Side-chain changes in a nanobody against a Streptomyces dienelactone hydrolase domain

The starting design is a nanobody modelled against a dienelactone hydrolase domain-containing protein from Streptomyces, with its CDR loops spread over a helical patch and nearby target loops. Every structure here is computer-generated, and every effect on binding is predicted from those structures rather than measured.

Target: MSNLVSVSGRWMRLSEGPDVYVATPSERAPVATVVVGMELFGVTPWVQKVCERLAAAGYAAVAPDFYWRQARRADLGYDDHGRKEGFRLLGHLTREGVVADTEAALSAGVALGAGPARAFIGFSLGGHLGILAATRLRLDTVISCYGGWTLDGGIPLAEPEPPLTPMGAAAIAQHNTMLLGIVGGQDFLISADEWQRLGQRLQQAGVRHELIDYPQAEHGFLCEDRPQSHDVKASDAAWQQMLKALAQLPHGG

Starting binder: EVQLVESGGGLVQPGGSLRLSCAASGFELELYLMYWVRQAPGKGLEWVSEIILFSHRTKYADSVEGRFTISRDNAKNTLYLQMNSLRPEDTAVYYCAKNDDLFVRRAPYSFSRGQGTLVTVSS

A model of the two together, with the target as the first chain:
Amino acid sequence: MSNLVSVSGRWMRLSEGPDVYVATPSERAPVATVVVGMELFGVTPWVQKVCERLAAAGYAAVAPDFYWRQARRADLGYDDHGRKEGFRLLGHLTREGVVADTEAALSAGVALGAGPARAFIGFSLGGHLGILAATRLRLDTVISCYGGWTLDGGIPLAEPEPPLTPMGAAAIAQHNTMLLGIVGGQDFLISADEWQRLGQRLQQAGVRHELIDYPQAEHGFLCEDRPQSHDVKASDAAWQQMLKALAQLPHGG
Amino acid sequence: EVQLVESGGGLVQPGGSLRLSCAASGFELELYLMYWVRQAPGKGLEWVSEIILFSHRTKYADSVEGRFTISRDNAKNTLYLQMNSLRPEDTAVYYCAKNDDLFVRRAPYSFSRGQGTLVTVSS
């Protein structure tokens, strides 16, 4: 690790699309575009730090403001008010909108000089959105961190159909996507049974995948800004696995 | 202020049924992981069932699975426990409880709960 490589991101307004928070490497062209899928609370300072960490690792990190049609640059508190507003905003998201905003973010990465490989890393809500995007777009790698409710519905999007139907999983396999799933063993939103069924669905469809469980970790354990949720050891280990998966992206040229 | 008020307890014969209600105020039930827990005479708190935010996803203790059903009415902000095929072992004070953390499951001593409603299953 080098403290001499400090990367700051910035907001960019996309024409007829979301604002995106972008971060790119300071000394070289980005290897690939990594779309960063926000949590319920928006593209918060923590999500911005994730983008900057990915840029320090050599990627064009692009976090679209998926809520932009209702409220631009929402930065909600980790409290009852933020949760209520987040669920209200979530209720206006459509599958088509998520796909369009992901495409816009990928295009922004290419415009910032990234090679052609395409990845998505998402956290909680963003983990779900990454899997959804992978059923509709060709992504080389999808990393879902404690993303759930992908098999049986119930996510309160405007279009609540689950993304990992057998057809959805088949589409991911046809795209030759590598899917890395990361969960905490104490996570109350994602049961052990749901996690097992996820693996079965991916295996049956022929999706290249790895599913990793950190037994003592809770929902949101990567988020440093929520100390009660954050698990330093699990977070460090998960980041090592995420960067390993990204290092396997195809290189242009 | 968060308040939870349980009702519907009483004396019932083995094999009978009761429906418990929990009226909530000061917060919206739909936003939270909600529980029913119980305390039998001379025992500690036991998790009975739970229902997850924004869904009808539920879990039950092995001892009550197939007999009890948790549900919620978001319009009335009320949680329910339908208890069927009651047994003497189900005798307890039943509490409705709210998980006070947004993302972390809490132990019984770190959640808000009501004063409880007594269920007695006896001949």
């Amino acid at each position: 690790m080098s403290n001499l490589v400090s990367v700051s991101g910035r907001w960019m307004r996309l024409s007829e699309g979301p604002d995106v928070y972008v971060a790119t490497p300071s000394e070289r062209a980005p290897v690939a575009t990594v779309v960063v899928g926000m949590e319920l609370f928006g593209v918060t300072p923590w999500v911005q730090k994730v983008c900057e960490r990915l840029a320090a690792a050599g990627y064009a990190a692009v976090a679209p403001d998926f809520y932009w049609r209702q409220a631009r640059r929402a930065d909600l508190g980790y409290d009852d008010h933020g949760r209520k507003e987040g669920f209200r905003l979530l209720g206006h998201l459509t599958r088509e909108g998520v796909v369009a905003d992901t495409e816009a973010a990928l295009s922004a990465g290419v415009a910032l000089g990234a090679g052609p490989a395409r990845a998505f890393i998402g956290f909680s809500l963003g983990g779900h959105l990454g899997i959804l995007a992978a059923t509709r777009l060709r992504l080389d790698t999808v990393i879902s961190c404690y993303g759930g409710w992908t098999l049986d519905g119930g996510i309160p999007l405007a279009e609540p159909e689950p993304p990992l139907t057998p057809m959805g999983a088949a589409a991911i396999a046809q795209h030759n996507t590598m899917l890395l799933g990361i969960v905490g063993g104490q996570d109350f939103l994602i049961s052990a049974d749901e996690w097992q069924r996820l693996g079965q669905r991916l295996q049956q469809a022929g999706v290249r995948h790895e599913l990793i469980d950190y037994p003592q970790a809770e929902h949101g354990f990567l988020c440093e800004d929520r100390p009660q949720s954050h698990d330093v050891k699990a977070s460090d280990a998960a980041w090592q696995q995420m960067l390993k998966a990204l290092a396997q992206l195809p290189h242009g040229g | 202020e968060v308040q939870l008020v349980e009702s519907g307890g009483g004396l019932v014969q083995p094999g009978g049924s009761l429906r418990l209600s929990c009226a909530a105020s000061g917060f919206e039930l739909e936003l939270y992981l909600m529980y029913w827990v119980r305390q039998a005479p001379g025992k500690g708190l036991e998790w009975v069932s739970e229902i997850i935010l924004f869904s009808h996803r539920t879990k039950y203790a092995d001892s009550v699975e197939g007999r009890f059903t948790i549900s919620r009415d978001n319009a009335k902000n009320t949680l329910y426990l339908q208890m069927n095929s009651l047994r003497p072992e189900d005798t307890a004070v039943y509490y409705c409880a709210k998980n006070d953390d947004l993302f972390v499951r809490r132990a019984p001593y770190s959640f808000s709960r009501g004063q409880g409603t007594l269920v007695t299953v006896s001949s």

Numbering runs sequentially along each chain, without an antibody scheme. Binder E28, L31 and Y32 in CDR1 meet the target's helical D80, R83, K84 and F87. CDR2 covers target F87, W149 and L189, while CDR3 reaches target F41, F188, E218 and H219. Each variant changes the binder and is compared with the incumbent, the best design so far.

Binder F103 in CDR3 rests against target F41, H219 and R226. Would you expect F103T to push predicted affinity up or down? Down, by a long way. The variant has no reliable pose, so contacts cannot explain the loss, but threonine is probably too small to replace the ring.

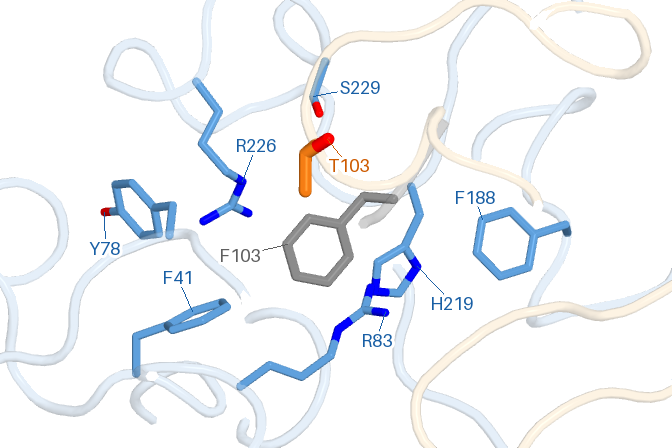
F103T laid onto the earlier pose near target F41, H219 and R226, with the old side chain gray, the new one orange and target residues blue. Dashes in these pictures mark polar contacts in a single prediction; the discussion ignores those that don't recur across predictions.

Binder F54 in CDR2 lies against target F87, W149 and P156. Does F54M hurt or help modelled binding? It helps, and is carried forward. Methionine keeps only target F87, but binder L53 gains target F188, and binder R57 hydrogen-bonds to the backbone of target L189. A flexible hydrophobic side chain may let the loop settle better.

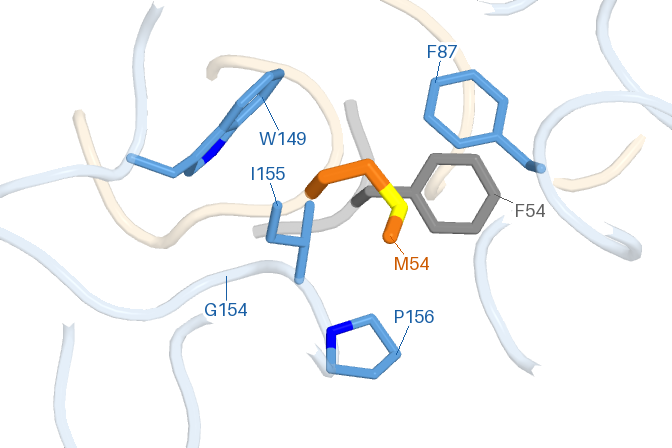
F54M beside target F87, W149 and P156.

In the incumbent, binder R106 in CDR3 only grazes target Q228. Suppose R106K is introduced: is binding predicted to drop? No, it is predicted to rise, and the change is kept. Lysine preserves the positive charge and likewise just brushes target Q228, so the contacts leave the gain unexplained.

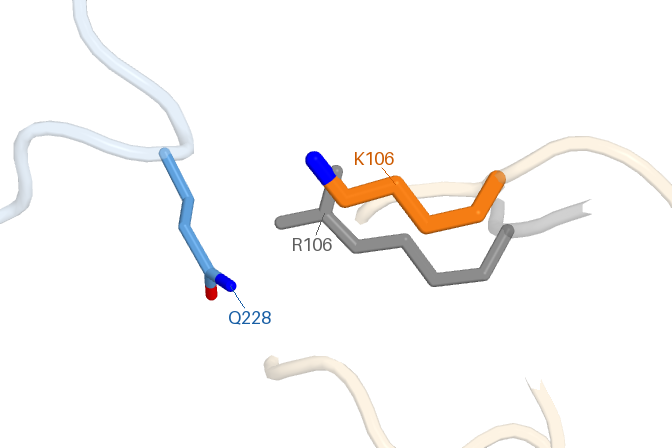
R106K beside target Q228.

Binder F103 now sits among target L40, F41, R83, F87, L189 and H219. Which way does F103Q move computed affinity? Sharply down, so phenylalanine stays. No dependable pose emerges, though a polar amide plausibly makes a poor partner for this largely hydrophobic pocket.

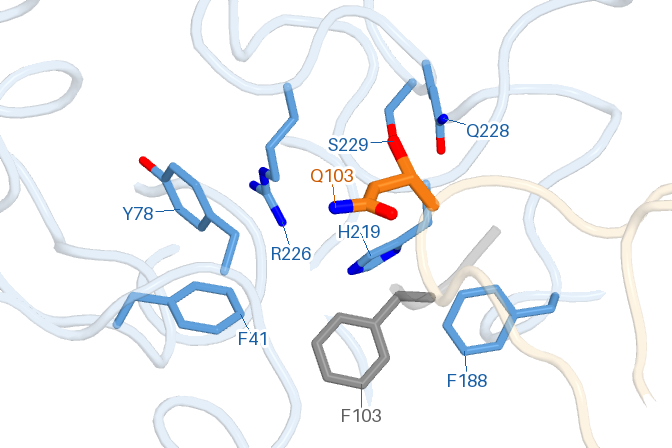
F103Q near target F41, Y78, F188 and H219.

Binder L31 in CDR1 touches target R83, K84 and F87, and its backbone hydrogen-bonds to that arginine. Is L31F a help or a hindrance to predicted binding? Neither: it ranks about level, and the incumbent stands. Phenylalanine loses target K84 but keeps the rest, while binder M54 gains a backbone hydrogen bond to target W149. Either hydrophobic side chain seems adequate here.

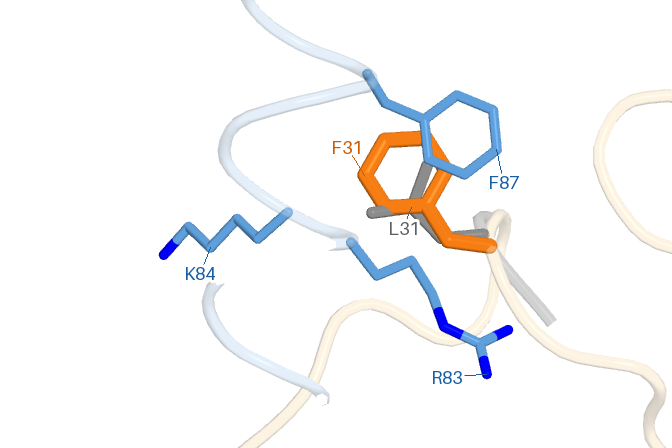
L31F beside target R83, K84 and F87.

Binder Y32 in CDR1 hydrogen-bonds to target D80 and leans on target D80 and R83. With Y32D, is binding expected to fall? Yes, steeply, and the change is dropped. The variant cannot be placed with confidence. Aspartate removes the ring and would bring a negative charge near target D80, both likely penalties.

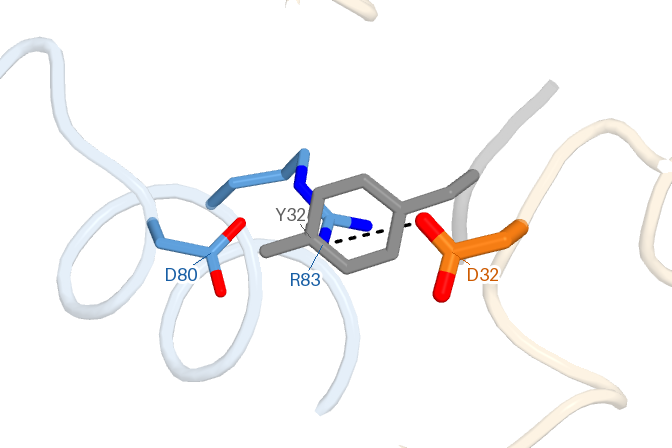
Y32D near target D80 and R83.

Binder L53 in CDR2 nestles against target F87, F188 and L189. Does L53F raise or lower predicted affinity? Neither, it seems, so leucine remains. The ring keeps those partners and adds target R83. Contacts shift elsewhere: binder L31 and L102 gain target D80, for example, while binder L102 loses target Y78 and binder F103 loses target H219. The gains and losses may cancel.

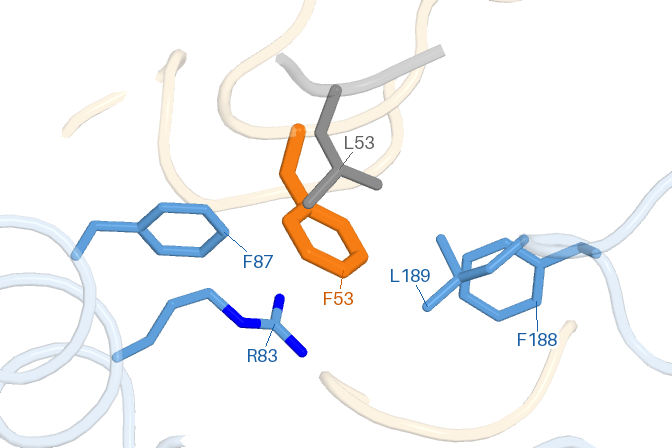
L53F among target R83, F87, F188 and L189.

Binder V104 in CDR3 contacts target E218 and S229. Would you say V104S hurts or helps computed binding? It hurts, and valine stays. Serine hydrogen-bonds to target E218 and the backbone of target Q228, while binder L53 loses target F188. Polar groups give up bonds to water on burial, so the new bonds may not repay the loss of valine's fit.

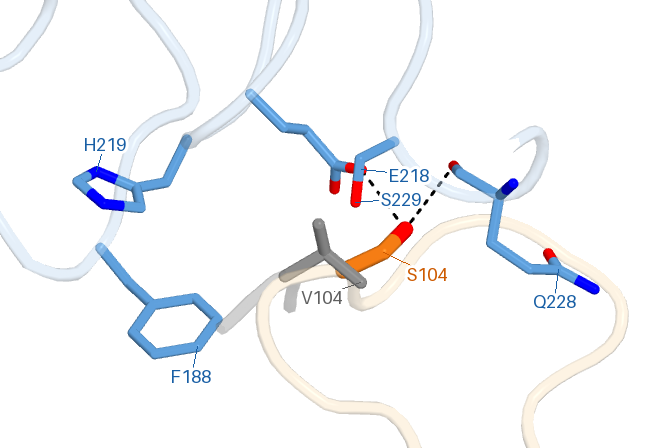
V104S beside target E218, Q228 and S229.

Binder D101 in CDR3 hydrogen-bonds through its backbone to target R83. If D101G is made, does predicted binding weaken? No, it is predicted to strengthen greatly, and this variant becomes the incumbent. Glycine keeps the backbone bond. Binder I52 gains target F188, and binder M54 gains packing and a backbone hydrogen bond with target W149, although binder R57 loses a salt bridge to target E194. Shedding a charged side chain, or freeing the backbone, may let the loops seat better.

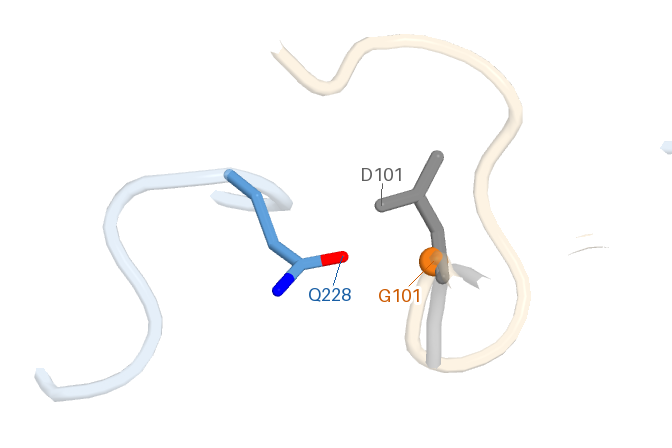
D101G near target Q228.

Binder Y32 still lies against target D80 and R83, hydrogen-bonded to the aspartate. Where does Y32L send modelled affinity? Far down, leaving the incumbent in place. Leucine scarcely reaches either residue, and the backbone bond to target R83 passes from binder G101 to L102. Since aspartate also fares badly, the site appears to need tyrosine's reach and hydroxyl-bearing ring.

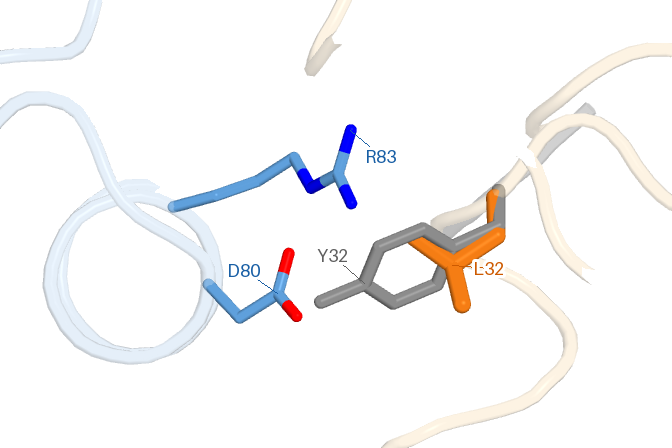
Y32L beside target D80 and R83.

Binder V104 now fits against target E218, Q228 and S229. Does V104W harm or aid predicted binding? It harms it severely, and is not kept. Tryptophan retains target Q228 and S229 but loses E218, and binder M54 lets go of target W149. Its bulk probably displaces the binder. Together with the serine result, this suggests a site suited to a compact nonpolar group.

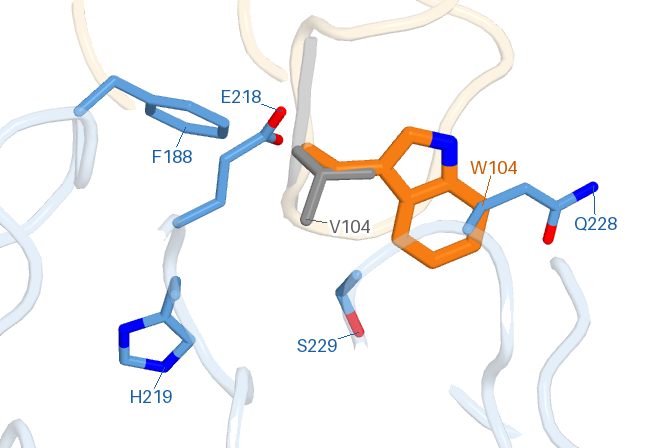
V104W beside target E218, Q228 and S229.

Binder R105 in CDR3 lies along target F188 and makes a backbone hydrogen bond to target E218. Assuming R105H, is binding predicted to decline? Yes, by a large margin, so arginine stays. Histidine keeps both interactions, which therefore do not account for the result. Arginine's length or positive charge may matter near the acidic target E218.

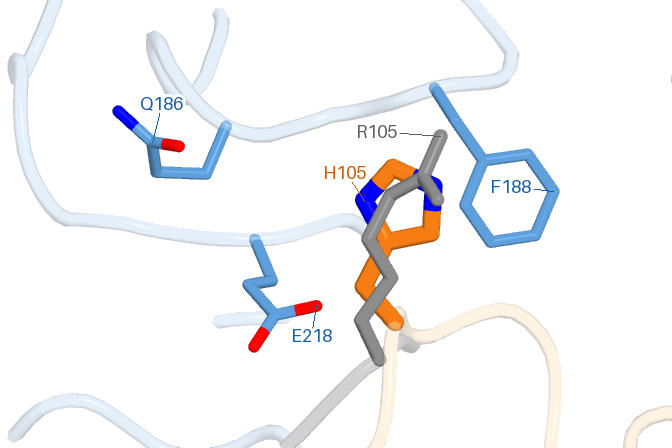
R105H near target Q186, F188 and E218.

Binder K98 in CDR3 forms a salt bridge with target D80. In your view, does K98Y shift expected affinity up or down? Down, and the incumbent holds. Tyrosine finds no lasting partner on the target, and binder Y32 loses its packing against target D80. Binder R57 gains salt bridges to target D152 and E194, apparently too little compensation.

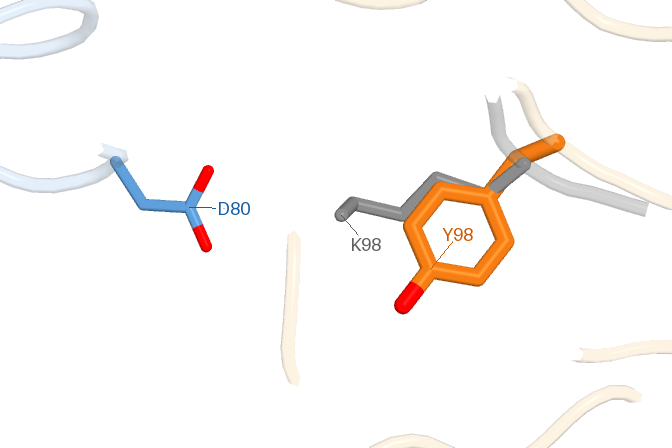
K98Y near target D80.

Binder G101 meets target R83 through a backbone hydrogen bond. Is G101R good or bad for computed binding? Very bad, so glycine is retained. There is no trustworthy pose to inspect. Glycine outranks both aspartate and arginine, which points to limited room or a need for backbone freedom more than to a preferred charge.

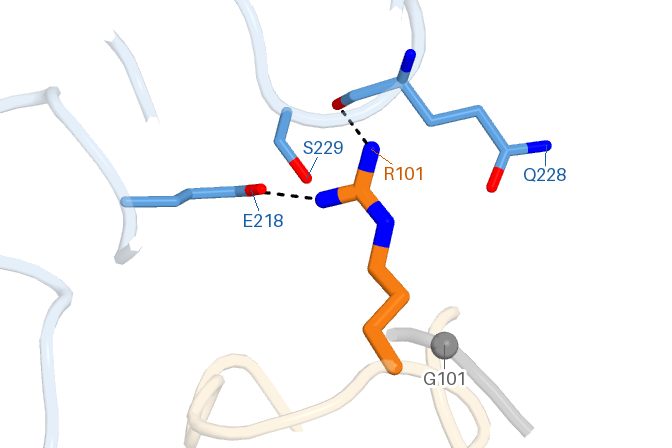
G101R near target E218, Q228 and S229.

Binder F103 remains surrounded by target L40, F41, R83, F87, L189 and H219. Given F103M, is binding predicted to drop? Yes, heavily, and the change is set aside. The variant's placement is uncertain. With methionine losing as threonine and glutamine do, hydrophobicity alone seems insufficient, and the pocket probably favors a flat, rigid ring.

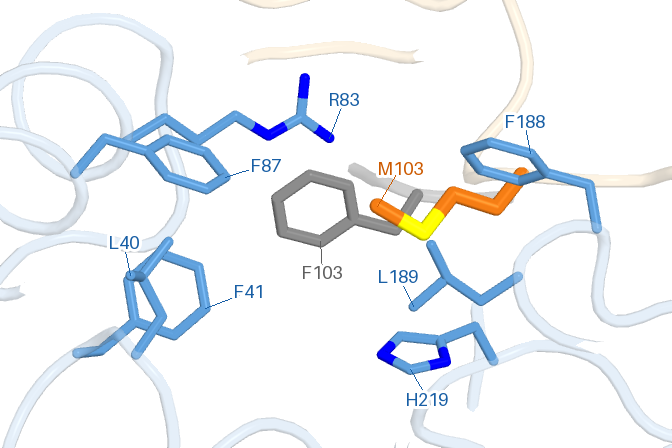
F103M among target L40, F41, R83, F87, L189 and H219.

The best design overall is F54M/D101G/R106K, which ranks far above the start in predicted binding and has a confidently modelled interface.

Final binder: EVQLVESGGGLVQPGGSLRLSCAASGFELELYLMYWVRQAPGKGLEWVSEIILMSHRTKYADSVEGRFTISRDNAKNTLYLQMNSLRPEDTAVYYCAKNDGLFVRKAPYSFSRGQGTLVTVSS

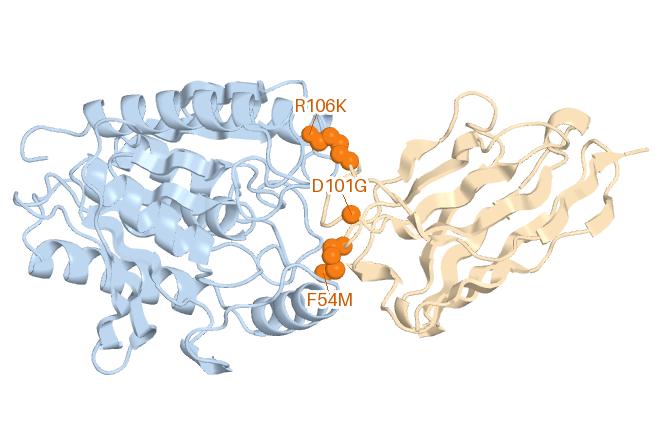
The final complex, with the target pale blue, the binder pale orange and the changes F54M/D101G/R106K as orange spheres.

For this target, the predictions favor phenylalanine at binder position 103, in the pocket around target F41, F87 and L189, and binder Y32 and K98 as partners for target D80. In the binder's CDR3 they also favor glycine at 101, compact nonpolar valine at 104, arginine at 105 and lysine over arginine at 106. Toward target F87, flexible methionine is preferred to phenylalanine at binder position 54, while positions 31 and 53 accept leucine or phenylalanine. The predictions argue against removing the binder's rings at 32 and 103, placing a charged side chain at 101, making 104 polar or bulky, and trading the basic residues at 98 and 105 for aromatic ones.